# A nanobody at the helical face of RRP4

The starting design was a 120-residue nanobody modelled against exosome complex component RRP4 from Entelegynae, with all three CDR loops touching the target. Every structure and binding outcome here came from computation, not experiment.

Target sequence: MYLSLKYGKLSQGVFVKVPSSLIQRHKIHFHNIVGGVQIILGNNGYIWISPTTGKDVETGGFAENLESISESDRENIVRLRNCILALVAHNKQLFSTIILYAYDASMSYNVKELRKPKIIEEVVYCVMQRIETEGI

Starting nanobody: QVQLQESGGGLVQAGGSLRLSCAASGSSIKYLIRGWYRQAPGKQRELVAAISFFGGTKYANSVKGRFTISRDNAANTVYLQMNSLKPEDTAVYYCNVNAVRGRTPLGDYWGQGTQVTVSS

Predicted structure:
């Protein structure tokens, strides 16, 4: 887990390990989910969440550096991680739109609240209601 | 695909108010977080305000209490009410939307920008 230290050093991004059974595709996905943050979804259950700043023209769509990133980008990275973990806790198949809907629903809550089981349940419920209503 | 129509910018005296709007169009397109960013000459673009589909909001500290973001999900429109304007609010304001179609992300879209100028 590169630079995801216990003290919240997010200068280059965060890895998340999820059960591979929740990732239906067996290829690496390259997603630019919110402005300033990207997600790379590995077919083996490893997910990389990082800033989109810097050198992604040289490295196949993303680049890392050790310089500081904005507080907004750090918050977005942590929020996305917590949203993915919320979906995993409820055994949801992961795809780009469900992650985006979880992020959107999570904006009603402080990032730290997204670790509380009751808040996670509320976020996931909102997401699934929206998916059902939209028929996806 | 996604088309954004921004309006509401202009010249205003300090202490005055402006209301920005950004209408997004596109059949079968669903919108997520929508917001306003601004960029003053010589400065980096910064988030001003954002609102989620469910109404969750985020504001830059410099505008809290003076600016209010709102949305009309049926019209795919986001508004920024800017009150108690200061000269330091002078910037080009950009609408930003994030969009999906079904299970497929479409990405971020940006308006062409609208100038807000606050005179002292």
């Amino acid at each position: 887990m590169y630079l995801s230290l216990k003290y919240g050093k997010l200068s280059q991004g965060v890895f998340v390990k999820v059960p591979s059974s929740l990732i239906q595709r067996h290829k690496i996905h390259f997603h630019n989910i919110v402005g300033g943050v990207q997600i790379i979804l590995g077919n083996n259950g490893y997910i990389w969440i990082s800033p989109t700043t810097g050198k992604d023209v040289e490295t196949g769509g993303f680049a890392e550096n050790l310089e500081s990133i904005s507080e907004s980008d750090r918050e977005n990275i942590v929020r996305l991680r917590n949203c993915i973990l919320a979906l995993v806790a409820h055994n949801k198949q992961l795809f780009s739109t469900i992650i985006l809907y979880a992020y959107d629903a999570s904006m009603s809550y402080n990032v730290k609240e997204l670790r509380k089981p009751k808040i996670i349940e509320e976020v996931v419920y909102c997401v699934m209601q929206r998916i059902e209503t939209e028929g996806i | 695909q996604v088309q954004l129509q921004e309006s509401g910018g202009g010249l205003v005296q300090a202490g005055g108010s402006l209301r920005l709007s950004c209408a997004a169009s596109g059949s079968s397109i669903k919108y997520l977080i929508r917001g306003w960013y601004r960029q003053a000459p010589g400065k980096q673009r910064e988030l001003v305000a954002a609102i989620s589909f469910f109404g969750g909001t985020k504001y830059a500290n410099s505008v809290k209490g003076r600016f209010t973001i709102s949305r009309d999900n049926a019209a795919n429109t986001v508004y920024l009410q800017m009150n108690s304007l200061k000269p330091e609010d002078t910037a080009v304001y950009y609408c930003n939307v994030n969009a999906v179609r079904g299970r497929t992300p479409l990405g971020d879209y940006w308006g062409q920008g609208t100038q807000v100028t606050v005179s002292s």

Numbering is sequential along each chain, not by an antibody scheme. The binder's CDR1 and CDR2 met around target D104, on a helix that also presented L100, Y101, Y103 and M107. CDR3 reached target F95 to T97 and the loop at G35.

## The central helix and its neighbours

The first mutant was L32T+K58S+G102I. Binder L32 had packed against target L100, Y101 and D104, K58 had formed a salt bridge with E75, and the G102 backbone had hydrogen-bonded to T97. The predicted verdict was much weaker binding. No reliable pose emerged; lost hydrophobic contact, lost charge or a stiffer loop could each have contributed.

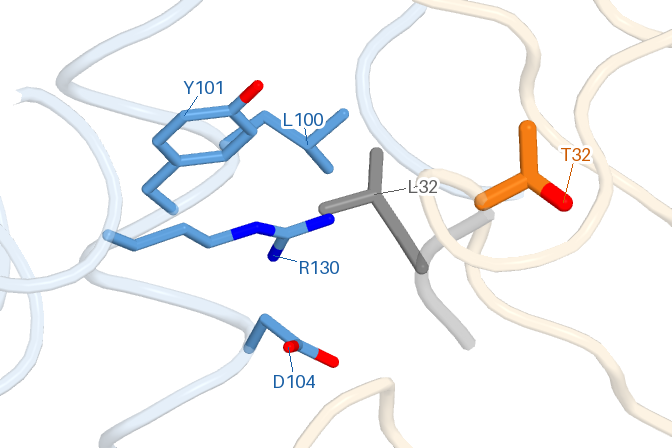
L32T near target L100, Y101, D104 and R130, with the old side chain gray, the new one orange and target residues blue. The close-ups each come from a single predicted structure, whose polar contacts are dashed; only those that persist from model to model count as bonds in the text.

In N98V+G102L+D108A, binder N98 had grazed target I33, V34 and L100, while G102 and D108 had hydrogen-bonded to T97 and G35. Modelled binding diminished. V98 and A108 packed on target V34, A108 made a backbone bond to N32, and L102 lay against E134 and I136. These contacts apparently did not repay the lost bonds and the lost packing on Y101 and F95.

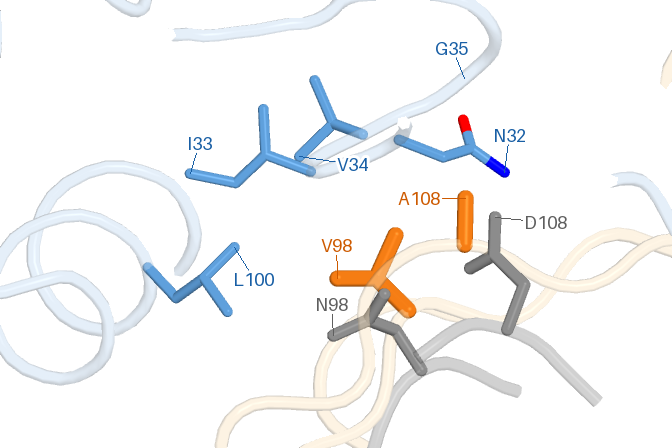
D108A and N98V beside target N32 to G35 and L100.

L32E+S52K+N98Y changed the binder's leucine on target L100 and Y101, its serine bonded to the D104 backbone, and the lightly engaged N98. Against the starting design, it was predicted to be a far poorer binder. Its placement was uncertain, but a carboxylate beside hydrophobic residues and acidic D104 was a plausible liability.

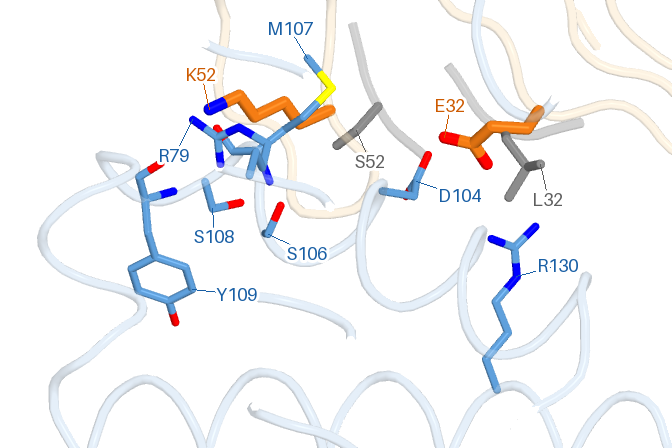
L32E and S52K laid onto the earlier pose, near target D104, M107 and R130.

Next came I33V+F54R. Binder I33 had packed on target Y103, D104 and M107, and F54 on A105 and C126. The pair helped predicted binding. V33 kept Y103 and M107 with one less carbon, while R54 kept the phenylalanine's contacts and added a backbone bond to D104. Arginine's long aliphatic stem can pack as a hydrophobic residue does, though neither mutation could be credited alone. Both were carried forward in the best design so far.

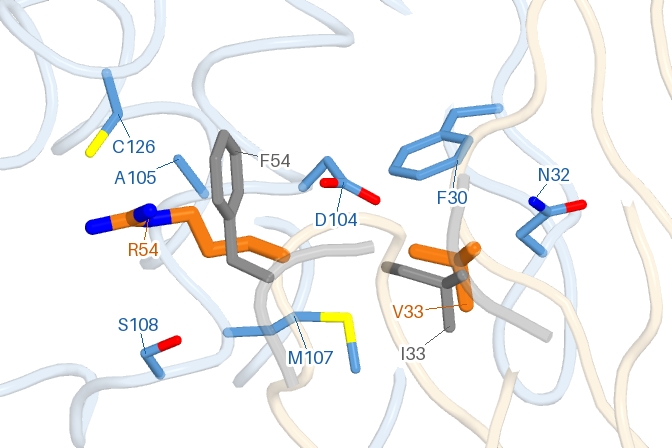
I33V and F54R near target D104, A105, M107 and C126.

Y31F+N98H altered binder Y31, whose backbone had bonded to target R130, and N98, now brushing F30 and N32. The computed verdict was weaker binding. H98 packed on target V34, but F31 hardly reached R130, and binder S52 and R54 lost their bonds to D104. Small displacements may have loosened this polar network.

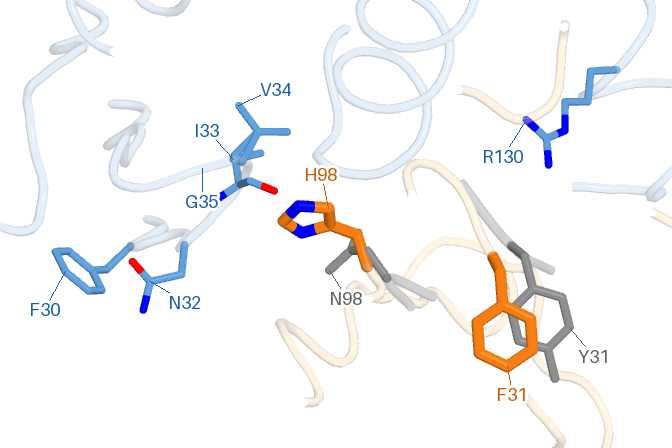
N98H and Y31F with target N32, V34 and R130.

## The loops and the target's flanks

G107Y replaced a CDR3 glycine that had no steady target contact. Predicted binding fell sharply, and the complex could not be placed with confidence. Contacts did not explain this; the loop may have needed glycine's small size or backbone freedom.

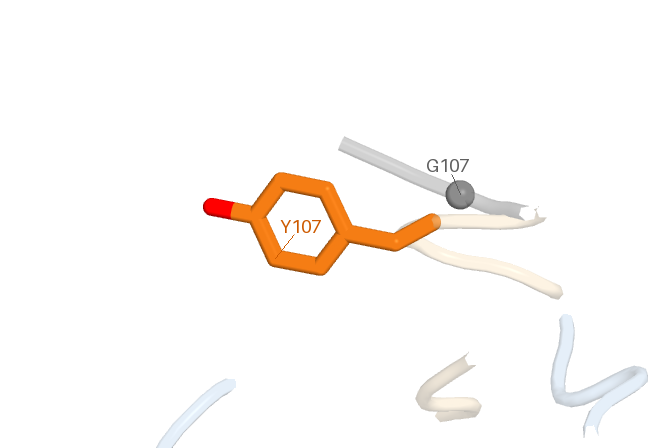
G107Y laid onto the earlier pose, with no target residue close enough to draw.

In L32Y+V33K, the binder's leucine had rested on target L100 and Y101, and its valine on Y103 and M107. Compared with the best design so far, this mutant was expected to bind far less well. No dependable pose was found. A bulky ring and a charged chain probably fitted poorly where compact aliphatic groups had sat.

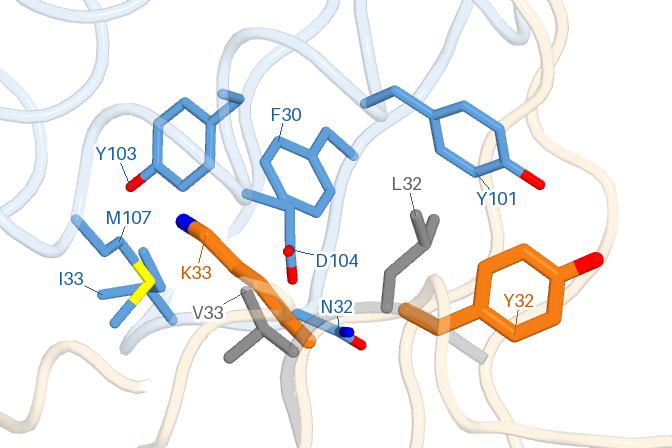
V33K and L32Y laid onto the earlier pose, near target Y101, Y103, D104 and M107.

K30R+N96L involved a binder lysine lying against target E134 and an asparagine with no steady partner. It made little difference to predicted binding. R30 gained a salt bridge with E134, and L96 packed on target I33. An exposed salt bridge often yields little because water competes for both charges. Neither mutation was kept.

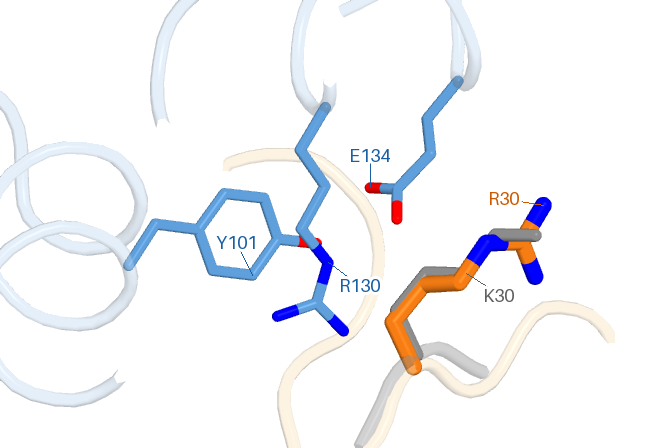
K30R near target Y101, R130 and E134.

F53M+G102P changed two binder residues that had bonded through their backbones, F53 to target D104 and G102 to T97; the F53 ring had also packed on R130. The modelled verdict was much worse binding, without a trustworthy pose. Proline lacks an amide hydrogen and restricts the backbone, so it may have disrupted CDR3, although methionine's share was unknown.

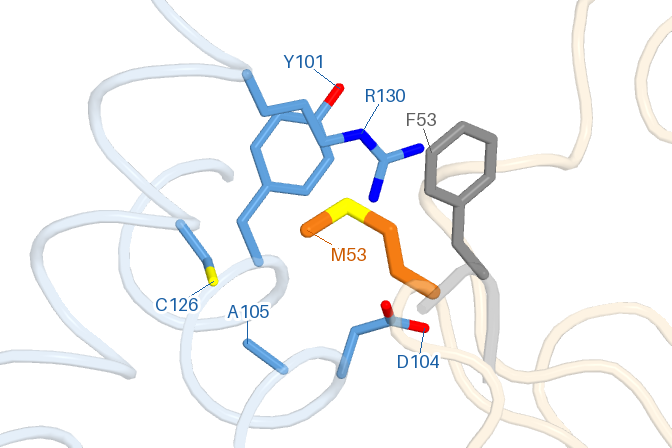
F53M laid onto the earlier pose, near target D104 and R130.

L32E+V33W+N96H again replaced the binder residues on target L100, Y101, Y103 and M107, along with the unengaged N96. Computed binding dropped steeply. The pose shifted: E32 formed a salt bridge with target R130 but lay near the like charge of D104, W33 traded M107 for V34, and H96 merely grazed N32. Repulsion and bulk probably outweighed the new ion pair.

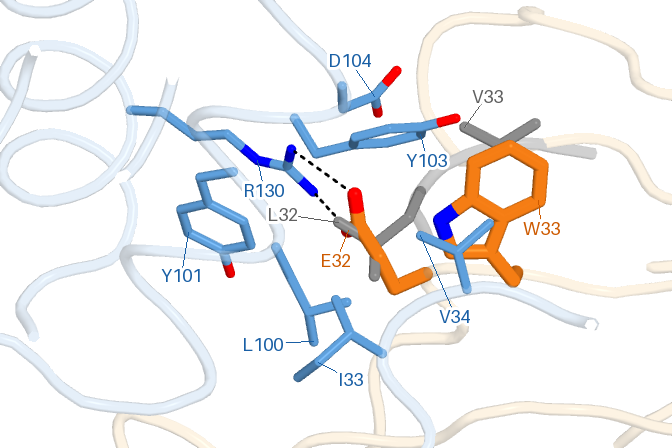
L32E and V33W among target V34, L100, Y101, Y103, D104 and R130.

F53W+N98Y+V100Y enlarged binder F53, on target D104 and R130; N98, skimming F30 and N32; and V100, on Y101. It was predicted to be far inferior to the best design so far. W53 kept the old contacts, Y98 packed on target I33 and L100, and Y100 bonded to Y101, R130 and E134. Yet the nanobody moved, and binder L32 and V33 lost Y101 and Y103. The larger rings seemed to gain their contacts at the expense of the central packing.

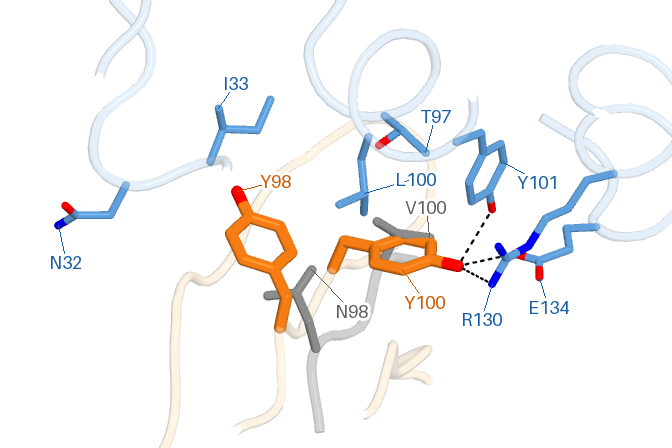
V100Y and N98Y near target I33, L100, Y101, R130 and E134.

## CDR2, from E75 to R130

K58N shortened a binder lysine that by now only brushed target S72 and E75. The change hurt predicted binding. N58 made glancing contact with E75, N76 and M107, and binder R54 lost its backbone bond to D104. Even a loosely placed positive charge may have been useful near E75.

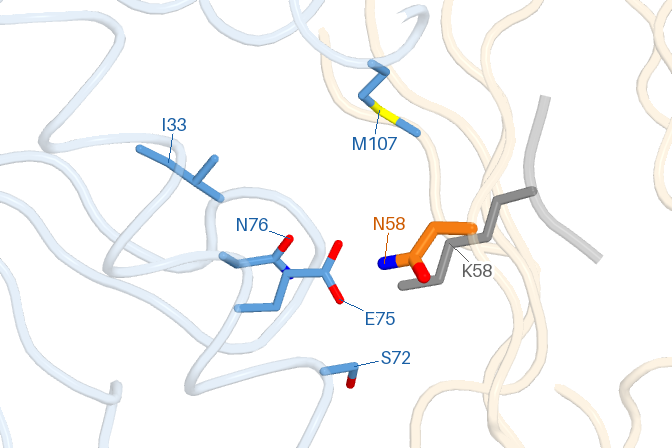
K58N near target S72, E75, N76 and M107.

In K30Y+S52L, binder K30 had touched target E134, while S52 had packed on D104 and M107 and bonded to the D104 backbone. The predicted verdict was a large loss of binding, with no settled pose. Like lysine earlier, leucine may have been too big for position 52, though neither was tested alone.

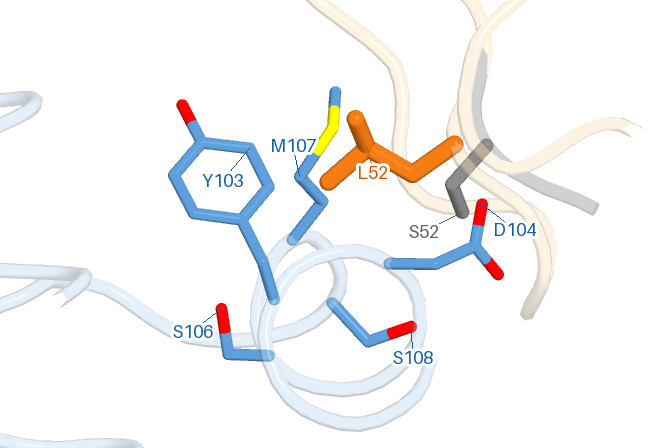
S52L laid onto the earlier pose, near target Y103, D104 and M107.

K58R+T104D+L106T changed three peripheral binder residues: K58 had grazed target S72 and E75, T104 had grazed T97, and L106 had no steady contact. Modelled binding was enhanced. In a shifted pose, R58 formed a salt bridge with target E75, bonded to N76 and Y103, and packed on M107, despite the nearby positive R79. The binder's new D104 made a backbone bond to S96, T106 stayed unengaged, and framework Y37 bonded to N76, while binder Y31, S52 and R54 each lost a hydrogen bond. Arginine's ability to serve several partners was a likely, though unisolated, contributor. All three mutations joined the best design so far.

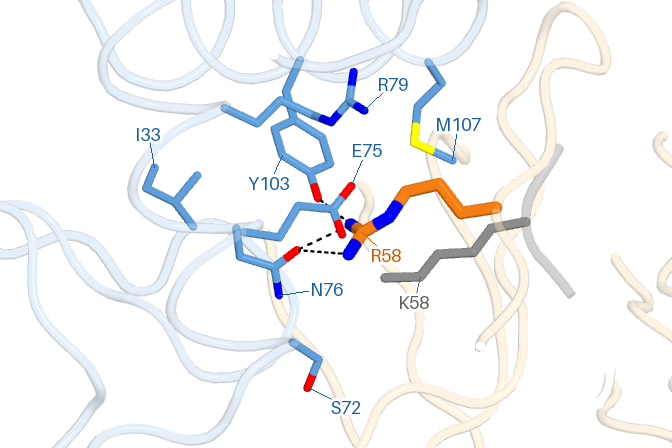
K58R among target E75, N76, R79, Y103 and M107.

R58L+D104N replaced the binder arginine engaged with target E75, N76, Y103 and M107, and the binder aspartate bonded to S96. Against the best design so far, it was expected to bind less well. L58 retained only M107, and N104 scarcely touched T97. Hydrophobic packing alone apparently could not replace the polar contacts.

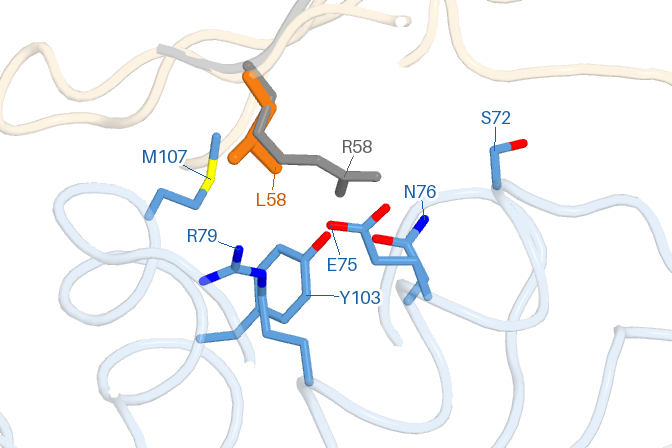
R58L near target E75, N76, Y103 and M107.

F53S removed the binder ring that had packed on target R130, at a position whose backbone bonded to target D104. This improved predicted binding, and the mutation was kept. S53 preserved the backbone bond and added hydrogen bonds to both D104 and R130. A small hydroxyl seemed to suit this charged pair better than an aromatic ring.

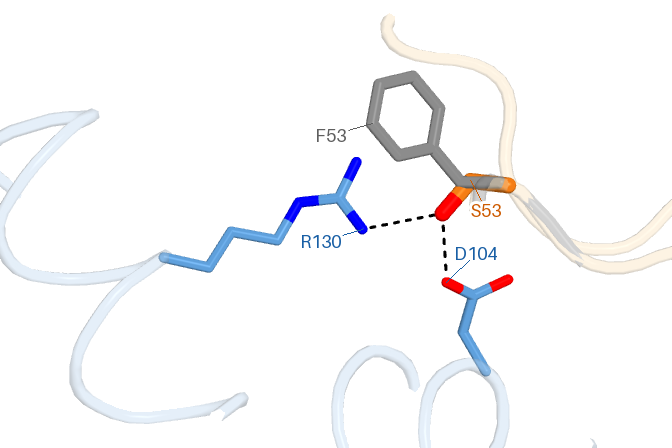
F53S with target D104 and R130.

## The whole interface

The best design overall carried I33V+F53S+F54R+K58R+T104D+L106T. It was predicted to bind far better than the starting nanobody, with a confidently modelled interface.

Final nanobody: QVQLQESGGGLVQAGGSLRLSCAASGSSIKYLVRGWYRQAPGKQRELVAAISSRGGTRYANSVKGRFTISRDNAANTVYLQMNSLKPEDTAVYYCNVNAVRGRDPTGDYWGQGTQVTVSS

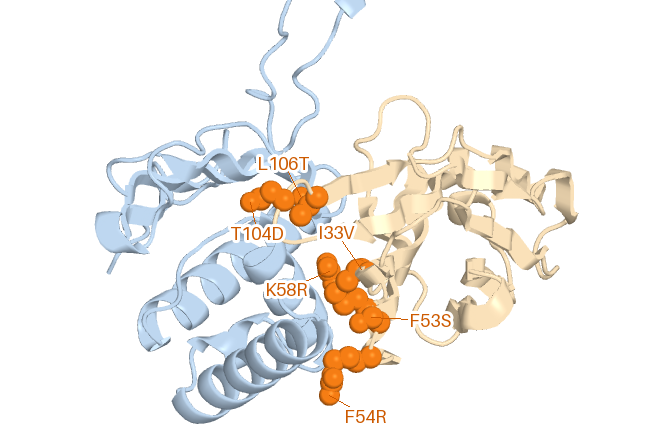
The final complex, with the target pale blue, the binder pale orange and side chains that differ from the start as orange spheres.

The predictions favored compact hydrophobic residues at binder positions 32, 33 and 100, covering target L100, Y101, Y103 and M107. Around target D104 they favored serines at binder 52 and 53, the latter also bonding to R130. Arginine suited position 58, between target E75, N76 and Y103, and was accommodated at 54, against C126. In CDR3, binder G102 and R103 held target T97, and D108 held the backbone of G35 and G36. Framework Y37, Q44, R45 and L47 extended the interface along target S68 to N76.

The predictions argued against charge or bulk at binder 32 and 33, larger residues at 52, loss of the positive charge at 58, and replacement of G102 or G107. Most of those warnings came from combined mutants; only K58N and G107Y stood alone. Added contacts were of little predicted value when they displaced the packing on the central helix.